Nanobody substitutions against a BFN domain-containing protein

The starting design is a 125-residue nanobody that rests its CDR2 and CDR3 loops against the strands of a BFN domain-containing protein from a Planctomycetota bacterium. All structures and outcomes here are computed, with effects on binding inferred from modelled complexes and never measured.

Target sequence: MSRTLAHVTKLVQVDGHSHQLLHISEVDGERTLEVMIERNALIAIRSALVGEKNTRPITSDLCTSIIHGLNGTVHETEIHHFDNGTYFAELRLSDSSGKAISIDCRPSDAIAVCLQVNAPIYISETVWDKV

Starting nanobody: QVQLVESGGGLVQAGGSLRLACIASGRTSIIYVVAWFRQAPGKEREFVAAIRRISGYPYYGESVKGRFTISRDNAKNTVYLQMNRLKPEDTAVYFCAALDSRVFYWDDPDSMNFWGQGTQVTVSS

In silico complex, binder last:
């Protein structure tokens, strides 16, 4: 399956609403996804982008700490499927022995983790074709 | 628990097609991934294909990529393996397996929680 490298280009906070918008764009192209995300996910992604540390660790900080504590390595995420308004992502990592692991995730969680560890974000062509 | 029953195996000429089905029963709501493995005589089980139950996202072993297609029908708790352009080296017992975890070691049969009994596929030259 073909896929393209992407990056977060915009976070849109919508006051009075529980859902916010995440803009993910191709690095070497002009296509953009808009993903509806929860406010806590927006905070996690924003913190990772600007390098701000929260006073207390948030859920994505715990996730990266658990991975590191178990000697795992985060390799990448890919947004690989879109169905009935829901985007599906996969977090790809390896365990301490180097075995490959795929974990089903929400895009927002996978992106927050990947941003914290400087891992690439991909979007599949099949997702691009549906938006 | 979960029970898996395979069907659709048989004898086919090289270049032909078969469609396998894996029907899940029991606590099917705990299943995150359904996978197919195969075992030829004297060989270890080999990963063939897998599918995530909810999203339908597929995984394929290198030896079958482009020839086999995995799909699911969640209303029937059934996963299908469409096998096209079959070769004699595809001859094996095909086993359905299911995983009750979101963490998928997709090429590791020891990580699977439930197994079917297997169905024989024989491809003659």
């Amino acid at each position: 399956m073909s896929r393209t490298l992407a990056h977060v280009t915009k976070l849109v906070q919508v006051d009075g609403h529980s859902h916010q918008l995440l803009h993910i764009s191709e690095v070497d192209g002009e296509r953009t996804l808009e993903v509806m995300i929860e406010r806590n996910a927006l905070i996690a992604i924003r913190s990772a982008l600007v390098g701000e540390k929260n006073t207390r660790p948030i859920t994505s900080d715990l996730c990266t700490s658990i991975i590191h504590g178990l000697n795992g390595t985060v390799h990448e995420t890919e947004i690989h499927h879109f169905d009935n308004g829901t985007y599906f992502a996969e977090l790809r990592l390896s365990d301490s022995s180097g075995k490959a692991i795929s974990i089903d995730c929400r895009p927002s969680d996978a992106i927050a983790v990947c941003l914290q560890v400087n891992a690439p974000i991909y979007i599949s062509e099949t997702v691009w074709d549906k938006v | 628990q979960v029970q898996l029953v395979e069907s659709g195996g048989g004898l086919v000429q090289a270049g032909g097609s078969l469609r396998l089905a894996c029907i899940a029963s029991g606590r099917t709501s705990i299943i995150y991934v359904v996978a197919w493995f195969r075992q030829a005589p004297g060989k270890e089980r080999e990963f063939v294909a897998a599918i995530r139950r909810i999203s339908g996202y597929p995984y394929y072993g290198e030896s079958v990529k482009g020839r086999f297609t995995i799909s699911r029908d969640n209303a029937k708790n059934t996963v299908y393996l469409q096998m096209n352009r079959l070769k004699p080296e595809d001859t094996a017992v095909y086993f359905c397996a299911a995983l009750d975890s979101r963490v998928f070691y997709w090429d590791d049969p020891d990580s699977m929680n439930f197994w079917g009994q297997g169905t024989q596929v024989t491809v003659s030259s």

Numbering runs sequentially along each chain. In CDR2, R52 forms a salt bridge with target E90 and touches target S102 and D104, while Y59 hydrogen-bonds to E90. Binder I54, S55 and Y57 cover target H80, H81 and F88. In CDR3, R102 and D108 pair with target D104 and K99, V103 and Y105 lie against target I101 and its neighbours, and F104 bonds backbone to backbone with target S102. Every substitution is in the binder, and each mutant is built on the incumbent, the best design so far.

What happens when S55Y in CDR2 is combined with F104H in CDR3? The mutant scores far below the starting design, with no reliable pose. Binder S55 fits against target H81 and F88, where tyrosine may be too bulky, and histidine makes position 104 more polar. Either change could be responsible.

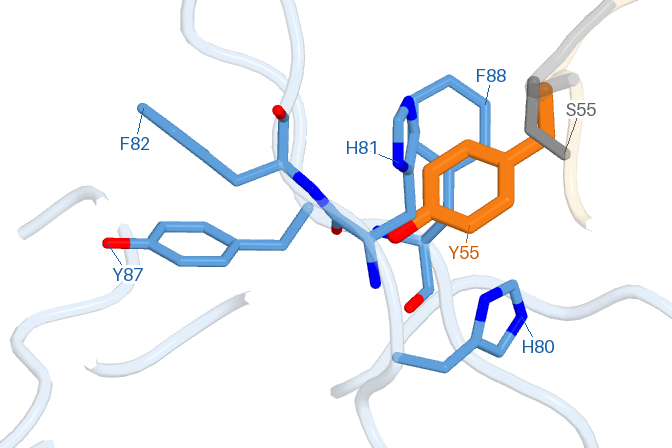
S55Y laid onto the earlier pose near target H80, H81 and F88, with the old side chain gray, the new one orange and target residues blue. Dashes in these pictures mark polar contacts in a single prediction; the text goes by what most predictions agree on, which may be fewer bonds.

How does S55T fare? Predicted affinity rises, and this mutant becomes the incumbent. Threonine gives up serine's backbone hydrogen bond to target H81 but touches H80 as well as H81 and F88, so its extra methyl group probably fills this aromatic patch better. Elsewhere, binder Y59 gains contact with target S102, and binder Y105 loses a hydrogen bond to target D95.

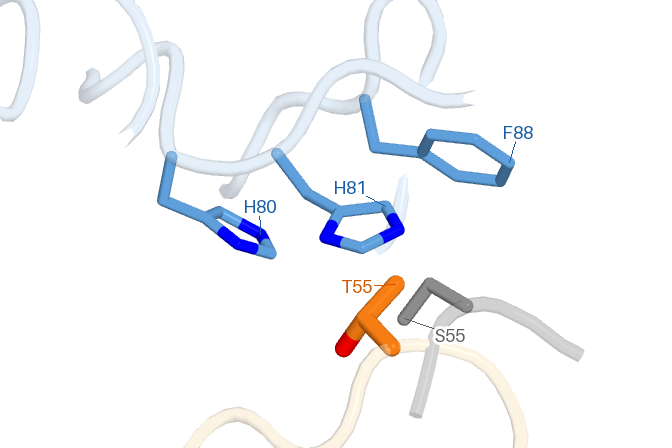
S55T beside target H80, H81 and F88.

What do I54G and Y59R do together in CDR2? Predicted affinity falls sharply, and no dependable complex emerges. Binder I54 only grazes target F88, whereas Y59 hydrogen-bonds to target E90 and lies over E90 and S102. Losing that ring may matter, as may the flexibility glycine adds, but the two effects cannot be separated.

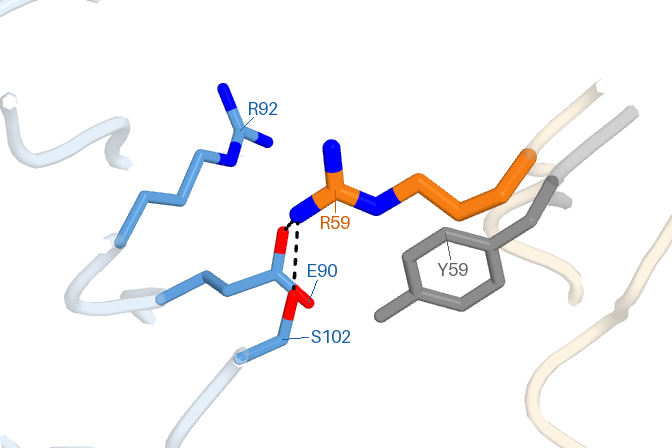
Y59R with target E90, R92 and S102.

What follows from R102Y in CDR3? It scores far below the incumbent, and its placement is uncertain. Binder R102 meets target D104 through a salt bridge, close packing and a backbone hydrogen bond. Tyrosine cannot supply the charge, a likely part of the loss.

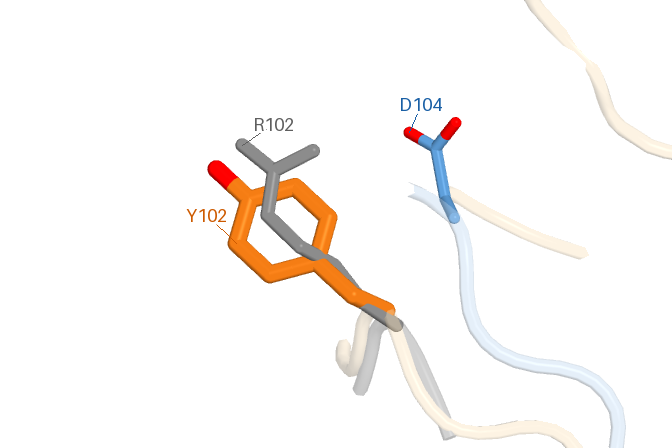
R102Y next to target D104.

And R102K, at the same position? Again predicted affinity falls steeply, without a trustworthy pose. Lysine is still positive, so charge alone seems insufficient. Target D104 may need arginine's reach and its flat guanidinium group, which can donate several hydrogen bonds.

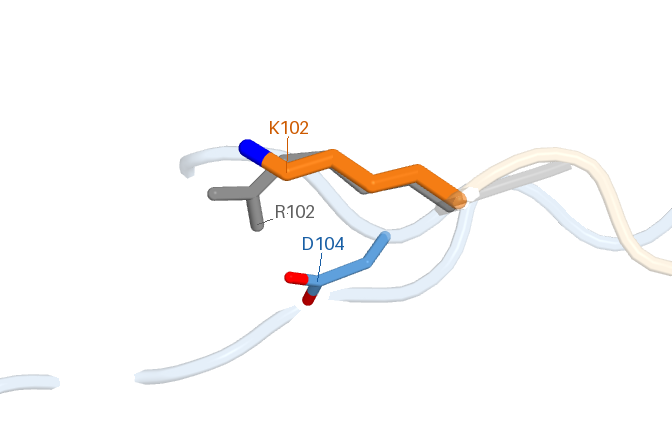
R102K next to target D104.

What is the effect of R52G in CDR2? The mutant lands far below the incumbent and cannot be placed with confidence. Binder R52 hydrogen-bonds to the backbone of target S102, near the acidic E90 and D104. Glycine removes both that side chain and its charge, and may also loosen the loop.

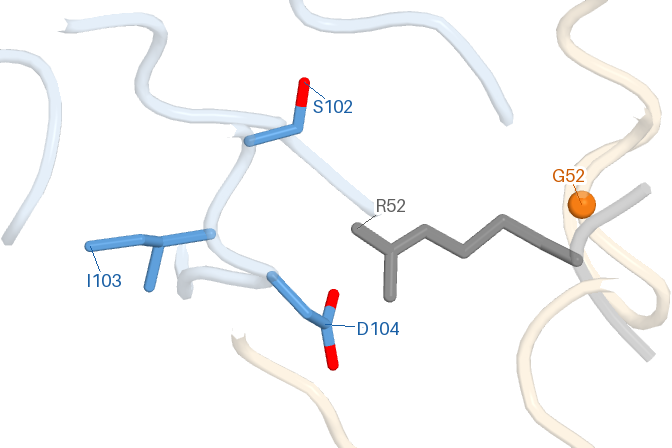
R52G with target S102, I103 and D104.

How does the CDR3 pair R102H and Y105F compare? It scores below the incumbent. Binder H102 keeps the backbone bond to target D104 but loses the salt bridge and packing, while F105 stays on target I101 and leaves K99. Either loss could contribute. The contacts do not explain why a pose survives with histidine here when none does with lysine or tyrosine.

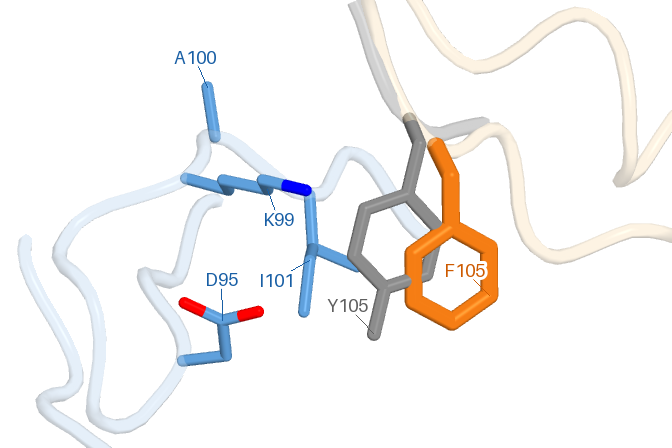
Y105F with target D95, K99, A100 and I101.

What comes of Y59H in CDR2? Predicted affinity falls a long way, leaving no convincing pose. Tyrosine covers target E90 and S102 and hydrogen-bonds to E90. Histidine's smaller, more polar ring probably cannot span the same surface.

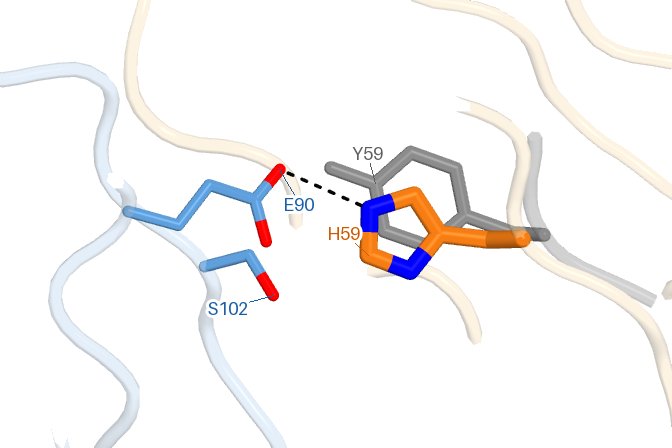
Y59H beside target E90 and S102.

What does F104Y do in CDR3? This mutant scores far below the incumbent, with no reliable placement. Binder F104 holds target S102 through its backbone, which tyrosine could also do, so the contacts leave the result unexplained. The added hydroxyl may disturb the loop's shape.

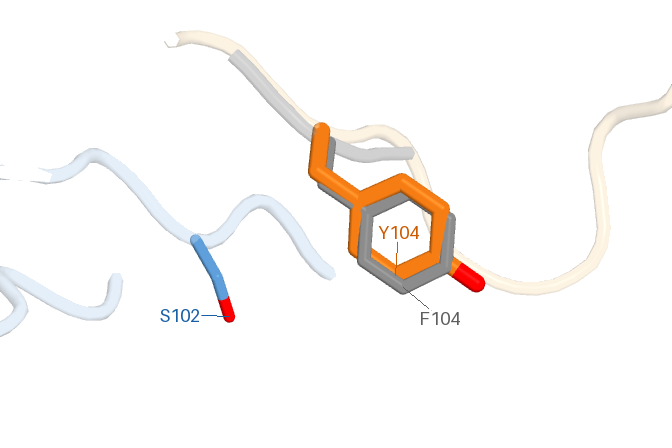
F104Y near target S102.

How does D108R, a charge reversal in CDR3, turn out? Predicted affinity is about level, and the incumbent stays. The salt bridge to target K99 gives way to arginine packing against that lysine, while binder Y105 regains its hydrogen bond to target D95. The bridge appears dispensable, or these gains offset it.

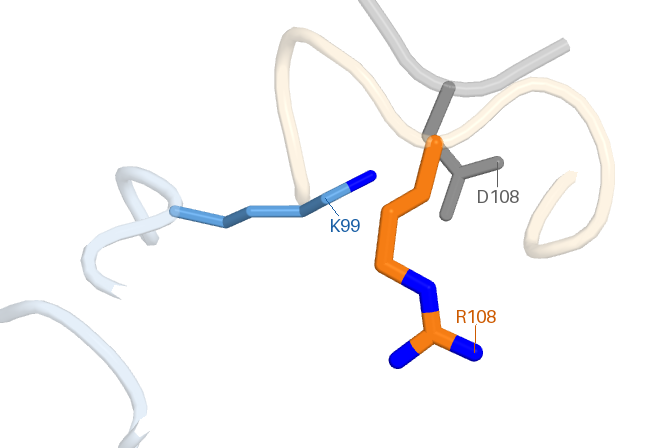
D108R beside target K99.

Where does Y57R in CDR2 land? It scores below the incumbent. Tyrosine rests on target H80 and hydrogen-bonds to target R92. Arginine keeps the H80 contact and forms a salt bridge with target E90, as binder R52 also does in this mutant, but it brings positive charge close to R92. That repulsion and the lost hydrogen bond plausibly outweigh the gains.

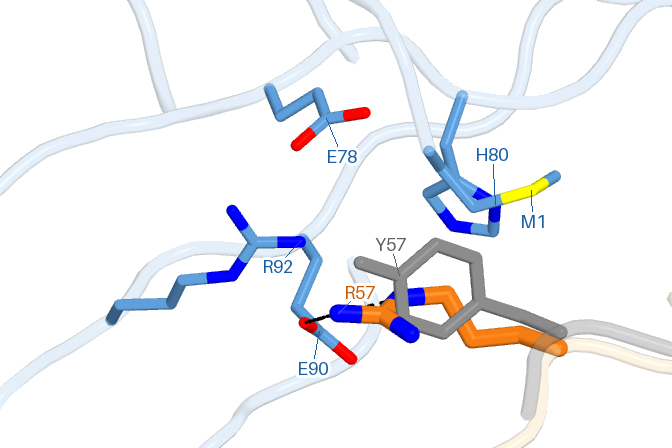
Y57R among target E78, H80, E90 and R92.

What happens with I54R and T55S in CDR2? Predicted affinity falls. Arginine, like isoleucine, hardly reaches target F88. Serine recovers the backbone bond to target H81 but loses H80, and binder R52 gains a salt bridge to target E90. The earlier comparison of serine with threonine suggests that the reversal contributes, while the effect of I54R remains unknown.

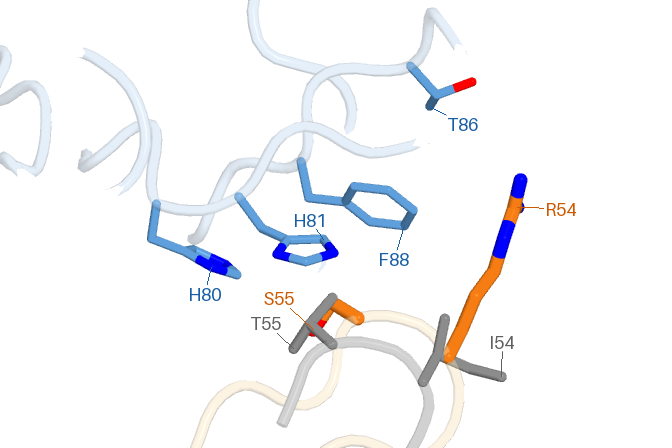
I54R and T55S with target H80, H81, T86 and F88.

How does Y105S in CDR3 compare? It scores far below the incumbent, and the model finds no firm pose. The tyrosine ring lies against target K99 and I101. Serine retains a hydroxyl but is presumably too short to cover those side chains.

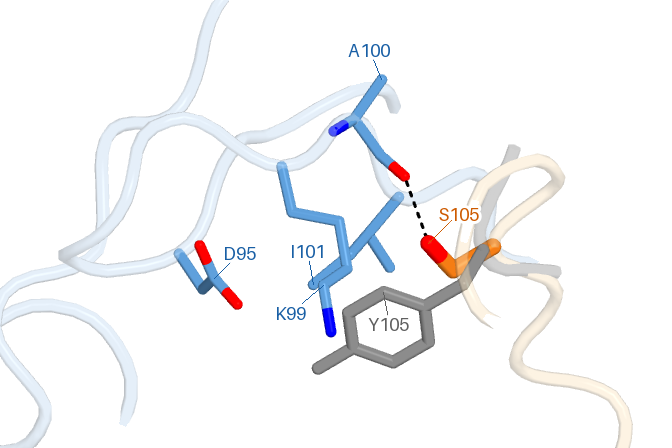
Y105S with target D95, K99, A100 and I101.

What does V103A in CDR3 bring? Predicted affinity rises, making this the new incumbent. Alanine touches target I103 just as valine does, and binder T55 loses contact with target H80, so the contacts do not account for the gain. A smaller side chain may let the loop settle more easily against the strand.

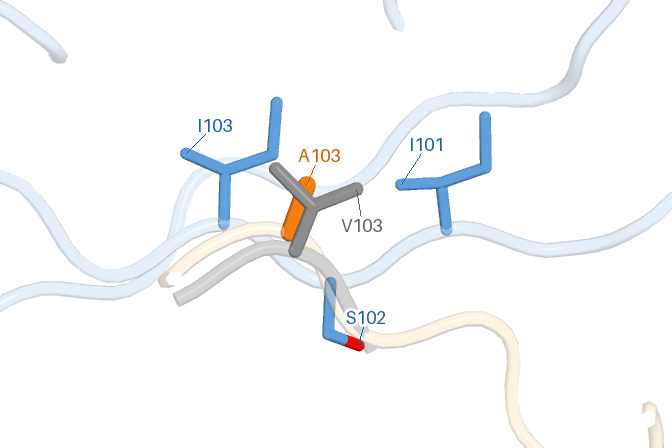
V103A against target I101, S102 and I103.

What about A103Y at that position? The mutant scores far below the incumbent and has no credible pose. Alanine's methyl group already reaches target I103, so an aromatic ring probably crowds the strand and disrupts the neighbouring backbone bonds.

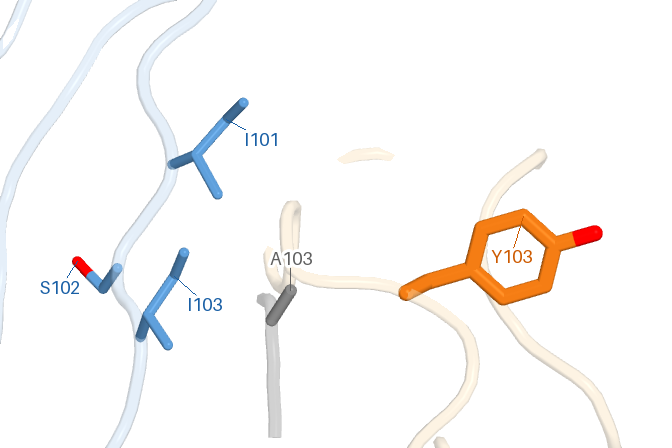
A103Y laid onto the earlier pose beside target I101, S102 and I103.

What results from Y59W in CDR2 together with W106I in CDR3? Predicted affinity rises greatly, and the mutant takes over as incumbent. Binder W59 covers target E90 and S102 without tyrosine's hydrogen bond, suggesting that a broad ring matters more than the hydroxyl. Binder I106 replaces tryptophan's hydrogen bond to target S102 with a backbone bond to target A100, extending the pairing along that strand. Binder R52 also regains its bridge to target E90, and T55 its contact with target H80. Neither substitution is tested alone, so the credit belongs to the pair.

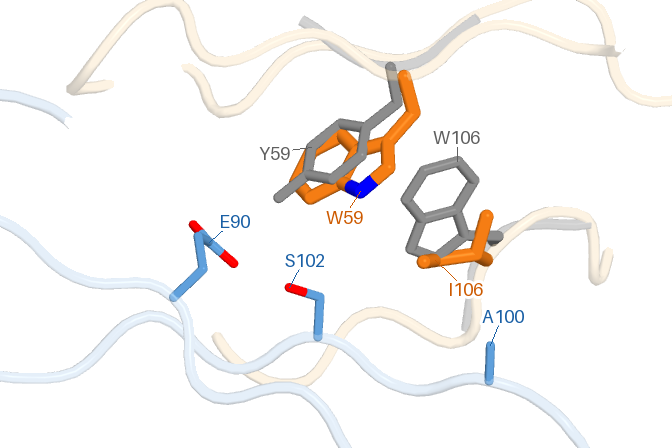
Y59W and W106I with target E90, A100 and S102.

How does D110N in CDR3 fare? It scores about the same as the incumbent and is not carried forward. Neither residue makes a lasting contact with the target, which probably explains why removing the charge matters so little.

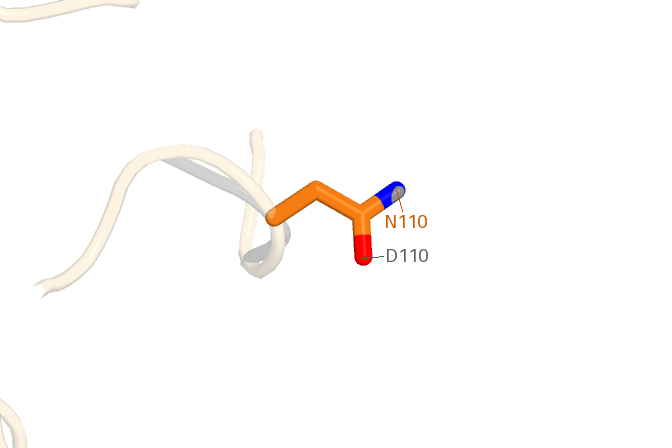
D110N, with no target residue close enough to be drawn.

What is the effect of A103G in CDR3? Predicted affinity falls drastically, and the pose becomes unreliable. Glycine removes the methyl group that touches target I103 and frees the backbone where the loop pairs with the target. Alongside valine and tyrosine, this suggests that the position needs a side chain, but a small one.

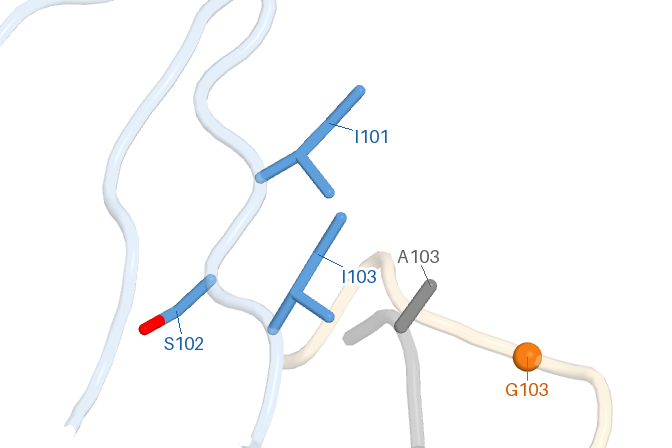
A103G laid onto the earlier pose beside target I101, S102 and I103.

The best design overall carries S55T, Y59W, V103A and W106I. It scores far above the starting nanobody, and its interface is predicted with confidence.

Final nanobody: QVQLVESGGGLVQAGGSLRLACIASGRTSIIYVVAWFRQAPGKEREFVAAIRRITGYPWYGESVKGRFTISRDNAKNTVYLQMNRLKPEDTAVYFCAALDSRAFYIDDPDSMNFWGQGTQVTVSS

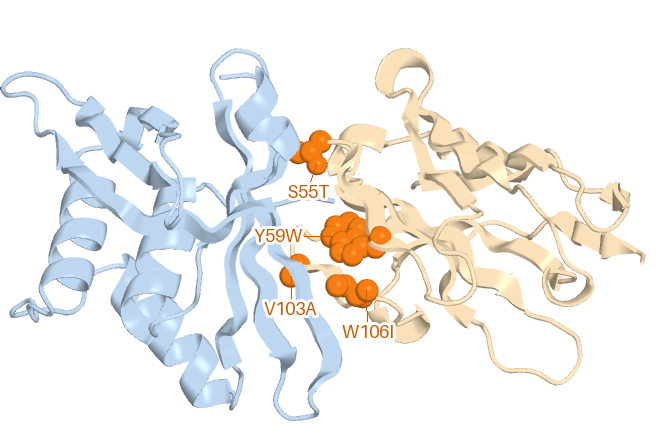
The final complex, with the target pale blue, the binder pale orange and side chains that differ from the start as orange spheres.

Against this target, the predictions favor a CDR3 that pairs along the strand, with the backbones of binder R102, F104 and I106 bonded to target D104, S102 and A100. They favor arginine at binder positions 52 and 102, facing the acidic E90 and D104 of the target. Binder 103 does best with alanine against target I103, 104 with phenylalanine, and 105 with a ring over target K99 and I101. In CDR2, the preference is for threonine at 55 on the target's H80, H81 and F88 patch, tyrosine at 57 beside target R92, and a large aromatic at 59 over target E90 and S102, with tryptophan there doing best alongside isoleucine at 106.

The predictions argue against glycine at binder 52 or 103, bulk at 103, a small side chain at 59 or 105, and positive charge at 57. Even the conservative R102K and F104Y are costly in the models, whereas binder positions 108 and 110 tolerate the charge changes tried.